The target is a bacterial protein containing a DUF6998 domain.

Target sequence: MNIEQMPFIIQELYSIVSVLEASFKGRKFTPHGHLAGSIGEVLASYYYDLELLPCSTKTHAAKTKDNKFVKIKVTQGKSIGISSKPDYLIVIKILPDGSIEEIYNGSGYLAWHNTGKTQRNGQRSISINKLNKLMEDMPINLRIPRVK

The site runs along a helix near the target's N-terminus, from E4 to S23, and takes in Y46, D97, S99 and K148. It mixes nonpolar side chains, such as F8 and V19, with polar and acidic ones, such as Q11 and E12. The starting design, a 93-residue minibinder, lays its fifth helix along this surface, with further contacts from its first two helices and the loop between them.

Starting sequence: MYFEELMEIMENFERILPEKREPFRELKKVLRDEGLDFDSLKDESARKEVPREVKRKNPNIDISEERLLFMIDSVYRMLQLRRIADEWKRRNQ

This is the structural model for those sequences.
């Protein structure tokens, strides 16, 4: 399956979710957790022209053609957790129509050093508000270009 | 039937995927020029002919017939799903 087909596939998935929610009013079928994370990695691969790494790869989900290693996180709330220091970090929100909103795109080191204490699950938390603030001064050369 | 909904789905794709605007514009134009709607596109042969006509009218368009077919098939399936969702919504009101 070609990566060019993925935005269409994801749109069809969100259309199926719409059918389920219309059929069973009050029940949520919106992708969450592991499924939302995988969808986010695939969409980021499309929009940022990234090569997905093997699922077993630690820290990073993908890389650019010039070998910048990227961690991709999907936010559905007020914060994200990261468990290791990525080279580059992209944080996105998947909108109800299956499209994405970029929250953070830049230095993983900067995000990591602005996280809180390591929690019991091994994650370090950083708020969406803090990520937005860090993006205000993010140099263009530390951002992964969105090519789509 | 449902021609305007068909157009709406393609216009949404144009918004989400700006790099696909020209292919979608040409698909919409063929549908309008040939008078094809949702009912027409139930026929697999009709769906296959639309990409062929796009390529015929636009020989230099930077997209394959196979990709255009995938696009029109996706639009068709999404409209089918919309019809199902609208039926369930109507029954459950």
């Amino acid at each position: 399956m070609n990566i060019e087909q993925m935005p269409f596939i994801i749109q069809e998935l969100y259309s199926i979710v719409s059918v389920l929610e219309a059929s069973f009013k009050g029940r949520k079928f919106t992708p969450h957790g592991h499924l939302a994370g995988s969808i986010g990695e695939v969409l980021a691969s499309y929009y940022y022209d990234l090569e997905l790494l093997p699922c077993s790869t630690k820290t990073h989900a993908a890389k650019t053609k010039d070998n910048k290693f990227v961690k991709i996180k999907v936010t559905q709330g007020k914060s994200i957790g990261i468990s290791s220091k990525p080279d580059y970090l992209i944080v996105i929100k998947i909108l109800p129509d299956g499209s994405i909103e970029e929250i953070y795109n830049g230095s993983g080191y900067l995000a990591w050093h602005n996280t809180g204490k390591t929690q019991r699950n091994g994650q370090r938390s950083i708020s969406i508000n803090k990520l937005n603030k860090l993006m205000e001064d993010m140099p263009i050369n530390l951002r992964i270009p969105r090519v789509k | 039937m449902y021609f305007e909904e068909l157009m709406e789905i393609m216009e949404n794709f144009e918004r989400i995927l700006p790099e696909k605007r020209e292919p979608f514009r040409e698909l919409k134009k063929v549908l309008r020029d040939e008078g094809l709607d949702f009912d027409s596109l139930k026929d697999e042969s009709a769906r296959k002919e639309v990409p062929r006509e796009v390529k015929r009218k636009n020989p230099n368009i930077d997209i394959s017939e196979e990709r255009l077919l995938f696009m029109i098939d996706s639009v068709y399936r999404m409209l089918q799903l919309r019809r199902i969702a609208d039926e369930w919504k109507r029954r459950n009101q």

All structures here are computed models, so every effect on binding is a prediction rather than a measurement.

## Trial 1: Positions 13 and 70

Changing F to T at position 13 and F to L at position 70 weakens predicted binding. Binder F13, in helix 1, rests against target F8 and Q11, while binder F70, in helix 5, covers target Q5, F8 and I9. The variant cannot be placed reliably. Lost aromatic packing is a plausible cause, but neither mutation can be blamed individually.

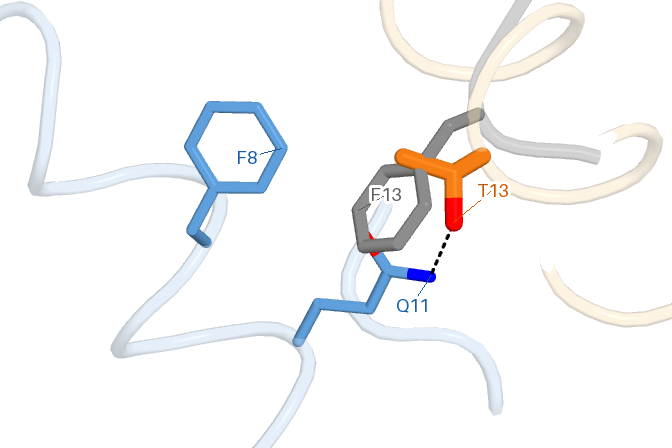
F to T at position 13, with the old side chain gray, the new one orange, and target F8 and Q11 blue. Throughout, dashed lines are the polar contacts of just the one model drawn; the text counts only contacts that most of the models share.

## Trial 2: Position 81

With L to E at position 81, the variant scores below the starting design. This helix 5 leucine lies against target S15, I16 and V19. The variant's pose is uncertain, but a carboxylate would probably pay a price for shedding water on this largely nonpolar patch.

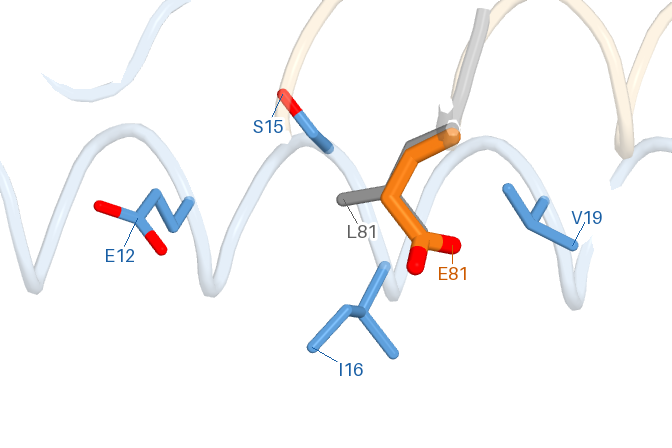
L to E at position 81, overlaid on the earlier design's pose beside target E12, S15, I16 and V19.

## Trial 3: Position 67

Predicted binding is much stronger after R to M at position 67, in helix 5. The arginine leans on target E4 without forming a salt bridge. Methionine keeps that contact and also reaches target Q5 and F8, suggesting that a flexible, uncharged chain fits better beside the aromatic ring. This variant becomes the working design.

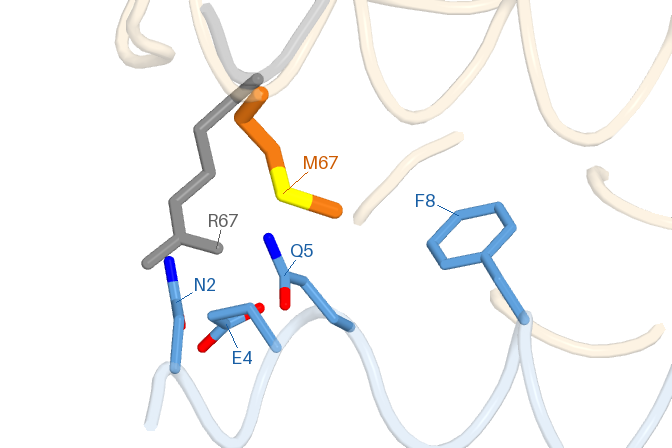
R to M at position 67, with target N2, E4, Q5 and F8.

## Trial 4: Position 24

The mutation F to K at position 24 is predicted to destabilize the complex severely. Binder F24 extends from helix 2 to meet target F8, and no dependable pose emerges with lysine. The likely cost is trading a contact between aromatic rings for a charge in hydrophobic surroundings.

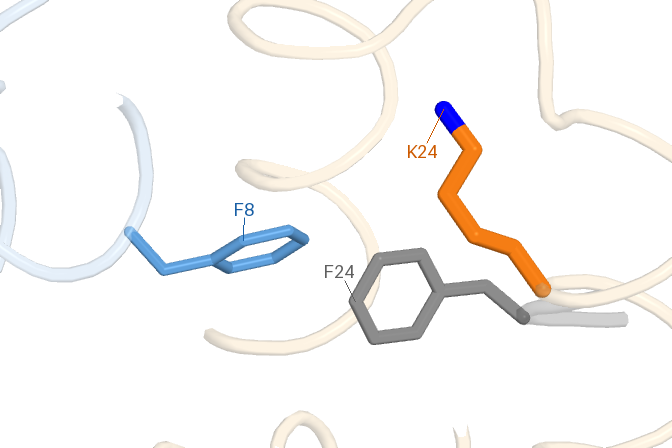
F to K at position 24, beside target F8.

## Trial 5: Positions 17 and 20

Together, L to P at position 17 and K to H at position 20 score far below the working design. In the binder's loop, L17 nestles against target P7, F8 and Y47, and K20 forms a salt bridge with target E4. Proline restricts the backbone and histidine is mostly neutral, so either could do harm. The variant's placement is too uncertain to say more.

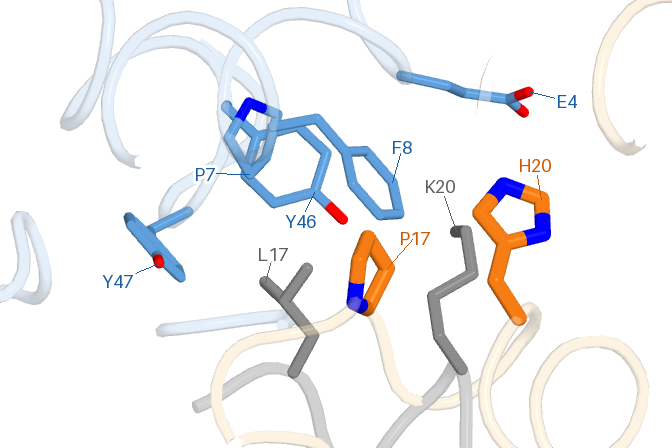
L to P at position 17 and K to H at position 20, with target E4, P7, F8, Y46 and Y47.

## Trial 6: Position 28

Changing K to L at position 28, in helix 2, gives weaker predicted binding. Neither side chain touches the target consistently. Elsewhere, binder M78 gains contact with target S15, and binder L81 with target V19, so the contacts do not explain the decline.

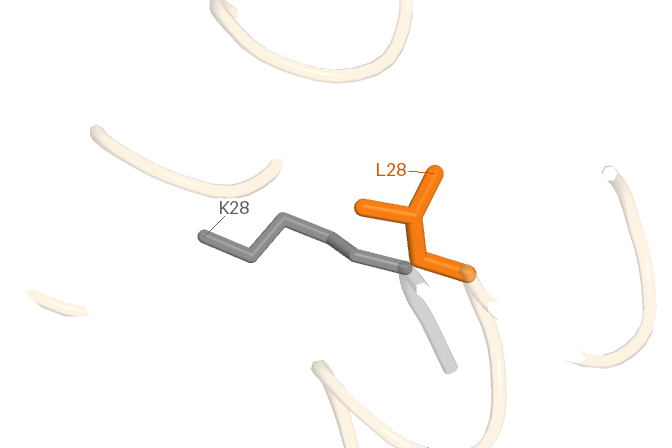
K to L at position 28, with no target residue near enough to draw.

## Trial 7: Positions 13 and 88

The combination of F to N at position 13 and W to I at position 88 is predicted to stabilize the complex, and both mutations join the working design. In helix 1, asparagine exchanges packing against target F8 and Q11 for a hydrogen bond to Q11. In helix 5, tryptophan contacts target S23 and F24 and hydrogen-bonds to the S23 backbone, whereas isoleucine sits against target A22 and S23.

Binder I16 also picks up target D97, and binder L81 picks up target V19. An amide plausibly suits the glutamine, and a compact hydrophobic group the small alanine and serine, but the credit cannot be divided.

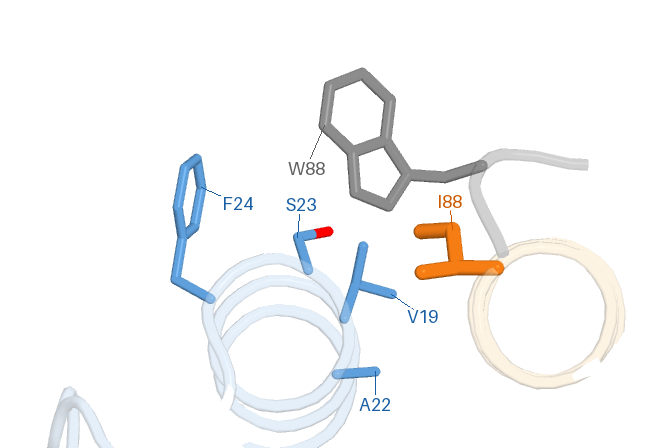
W to I at position 88, with target V19, A22, S23 and F24.

## Trial 8: Position 17

Predicted binding is far weaker with L to S at position 17. The loop leucine fits among target P7, F8, Y46 and Y47, while serine only grazes P7 and F8. Serine appears too small and polar for this ring-lined patch, and a new contact between binder I16 and target Q11 does not compensate.

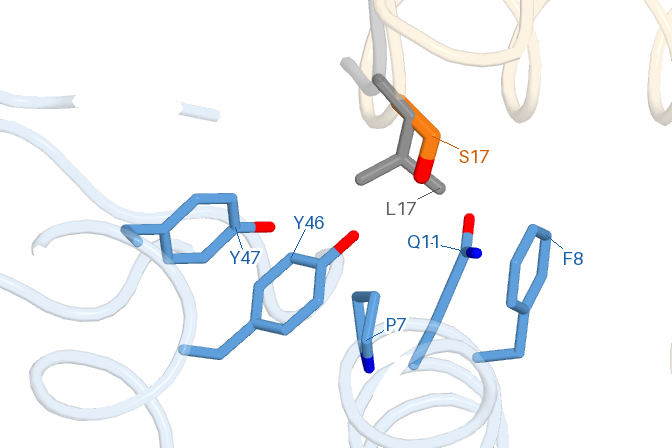
L to S at position 17, with target P7, F8, Q11, Y46 and Y47.

## Trial 9: Position 78

A variant carrying M to Q at position 78 scores below the working design. The helix 5 methionine lies across target Q11 and E12. Glutamine merely brushes target F8, Q11, E12 and S15, and binder N13 loses its hydrogen bond to Q11. Although methionine's partners have polar tips, their carbon stems may prefer a nonpolar neighbor.

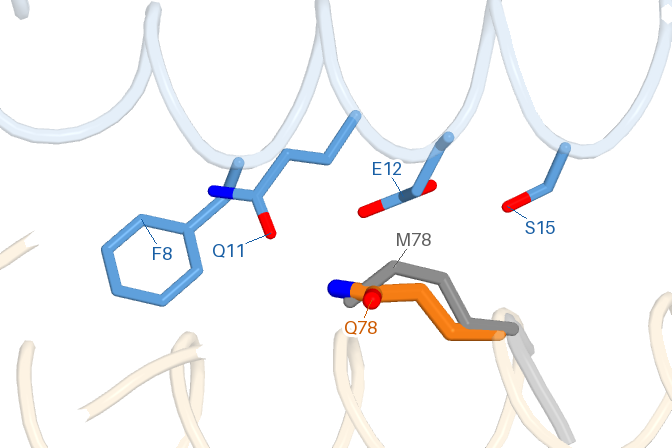
M to Q at position 78, with target F8, Q11, E12 and S15.

## Trial 10: Position 17

Mutating L to W at position 17 is predicted to destabilize the complex greatly. Tryptophan retains target P7, F8 and Y47 but loses Y46. Binder I16 also loses its packing against target S99, as does binder S74 against target F8. The bulky ring probably disturbs the surrounding fit, so hydrophobicity alone seems insufficient here.

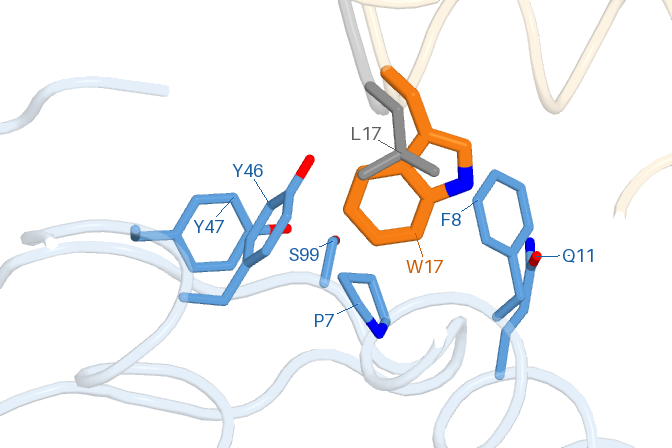
L to W at position 17, with target P7, F8, Q11, Y46, Y47 and S99.

## Trial 11: Position 88

After I to D at position 88, predicted binding is much weaker. Isoleucine contacts target A22 and S23 from the far end of helix 5. Aspartate keeps S23 and hydrogen-bonds to it, but gives up A22. That bond apparently cannot repay the lost nonpolar contact and the cost of partly burying a charge.

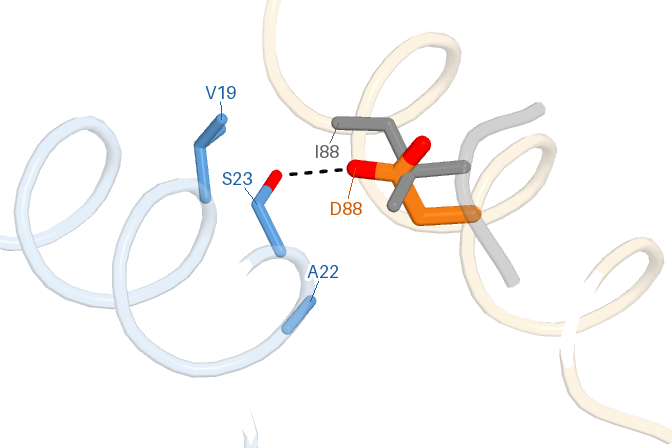
I to D at position 88, with target V19, A22 and S23.

## Trial 12: Position 54

The mutation V to A at position 54 scores above the working design and is carried forward. This helix 4 position has no lasting target contact with either residue, so the contacts leave the gain unexplained. Alanine favors helices more than valine does, which might help the binder's own fold.

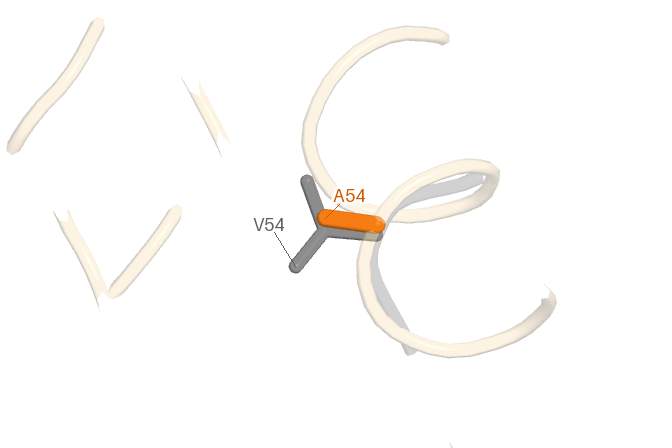
V to A at position 54, with no target residue close enough to show.

## Trial 13: Position 17

On its own, L to P at position 17 sharply weakens predicted binding. Leucine's packing against target P7, F8, Y46 and Y47 gives way to an unreliable pose. Proline may both distort the loop and underfill the patch. Taken with serine and tryptophan, it points to a need for leucine's size and shape.

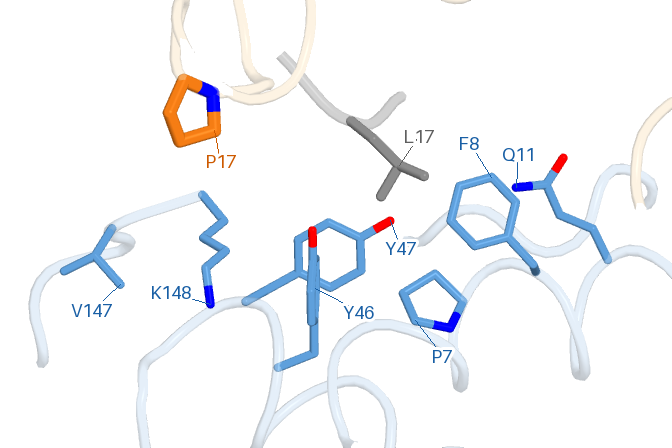
L to P at position 17, overlaid on the earlier design's pose near target P7, F8, Y46 and Y47.

## Trial 14: Position 20

With only K to H at position 20, the variant scores far below the working design. The loop's salt bridge to target E4 disappears, leaving glancing contacts with target E4, F8 and Y46. Histidine probably lacks the reach and charge to replace lysine. Each mutation from trial 5 is thus predicted to be damaging alone.

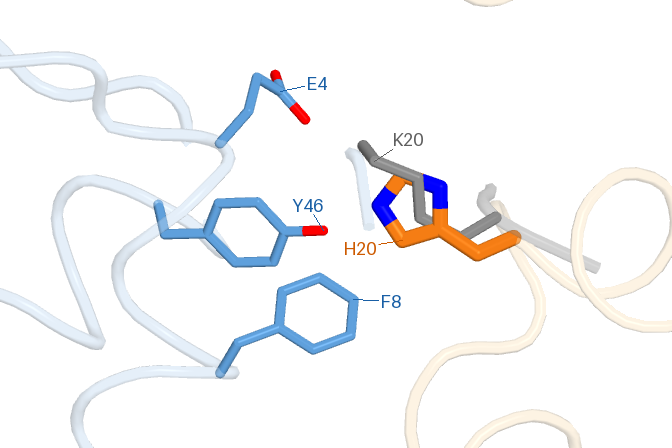
K to H at position 20, with target E4, F8 and Y46.

## Trial 15: Position 78

Repeated with binder A54 in place, M to Q at position 78 is predicted to destabilize the complex substantially. Methionine's packing against target Q11 and E12 again becomes faint contact with target F8, Q11, E12 and S15. This supports a nonpolar preference, though the contacts do not explain the larger penalty.

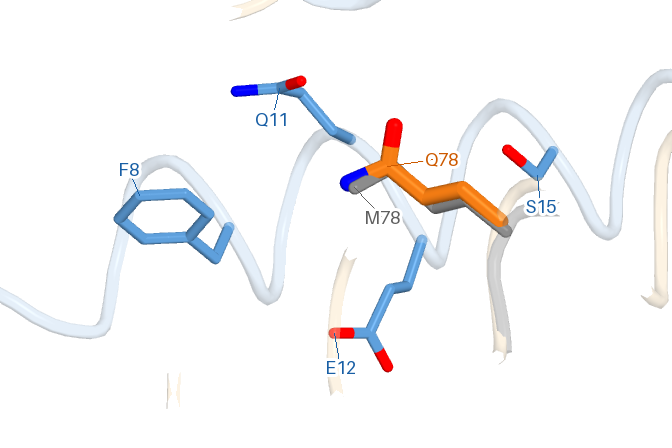
M to Q at position 78, beside target F8, Q11, E12 and S15.

## The resulting design

The best design comes from trial 12 and scores far above the start, with a confidently modeled interface. It carries F to N at position 13, V to A at position 54, R to M at position 67 and W to I at position 88.

Final sequence: MYFEELMEIMENNERILPEKREPFRELKKVLRDEGLDFDSLKDESARKEVPREAKRKNPNIDISEEMLLFMIDSVYRMLQLRRIADEIKRRNQ

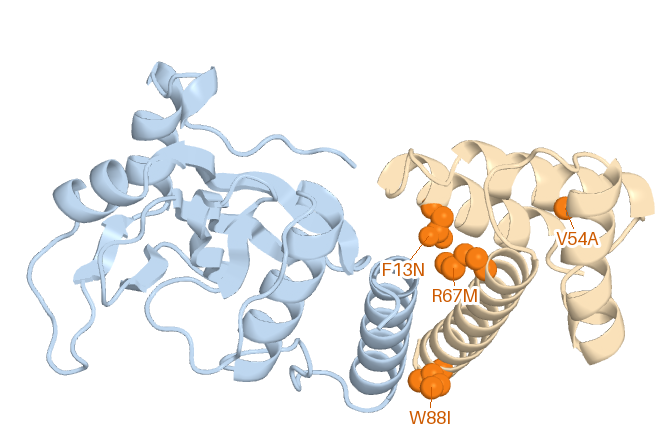
The whole final complex, with the target pale blue, the binder pale orange and side chains that differ from the start as orange spheres.

The predictions favor a hydrophobic cluster around target F8, built from binder L17, F24, M67, F70 and M71, although F70 is never varied alone and M71 is untested. Position 17 prefers leucine to every smaller, larger or more rigid replacement tried, and position 67 prefers methionine to arginine. Farther along helix 5, the models favor nonpolar residues: M78 against target Q11 and E12, L81 against target S15, I16 and V19, and I88 against target A22 and S23.

Among the polar contacts, the best supported is the salt bridge from binder K20 to target E4, which appears to need a long, positive side chain. Binder R15 with target D97, and binder S74 and R77 with target E12, persist but are untested. The gain from binder N13 and I88 belongs to the pair, while A54 is favored without steady target contact. The changes to avoid, by these predictions, are charges at binder positions 24, 81 and 88, glutamine at 78, leucine at 28, and loss of the loop's leucine at 17 or lysine at 20.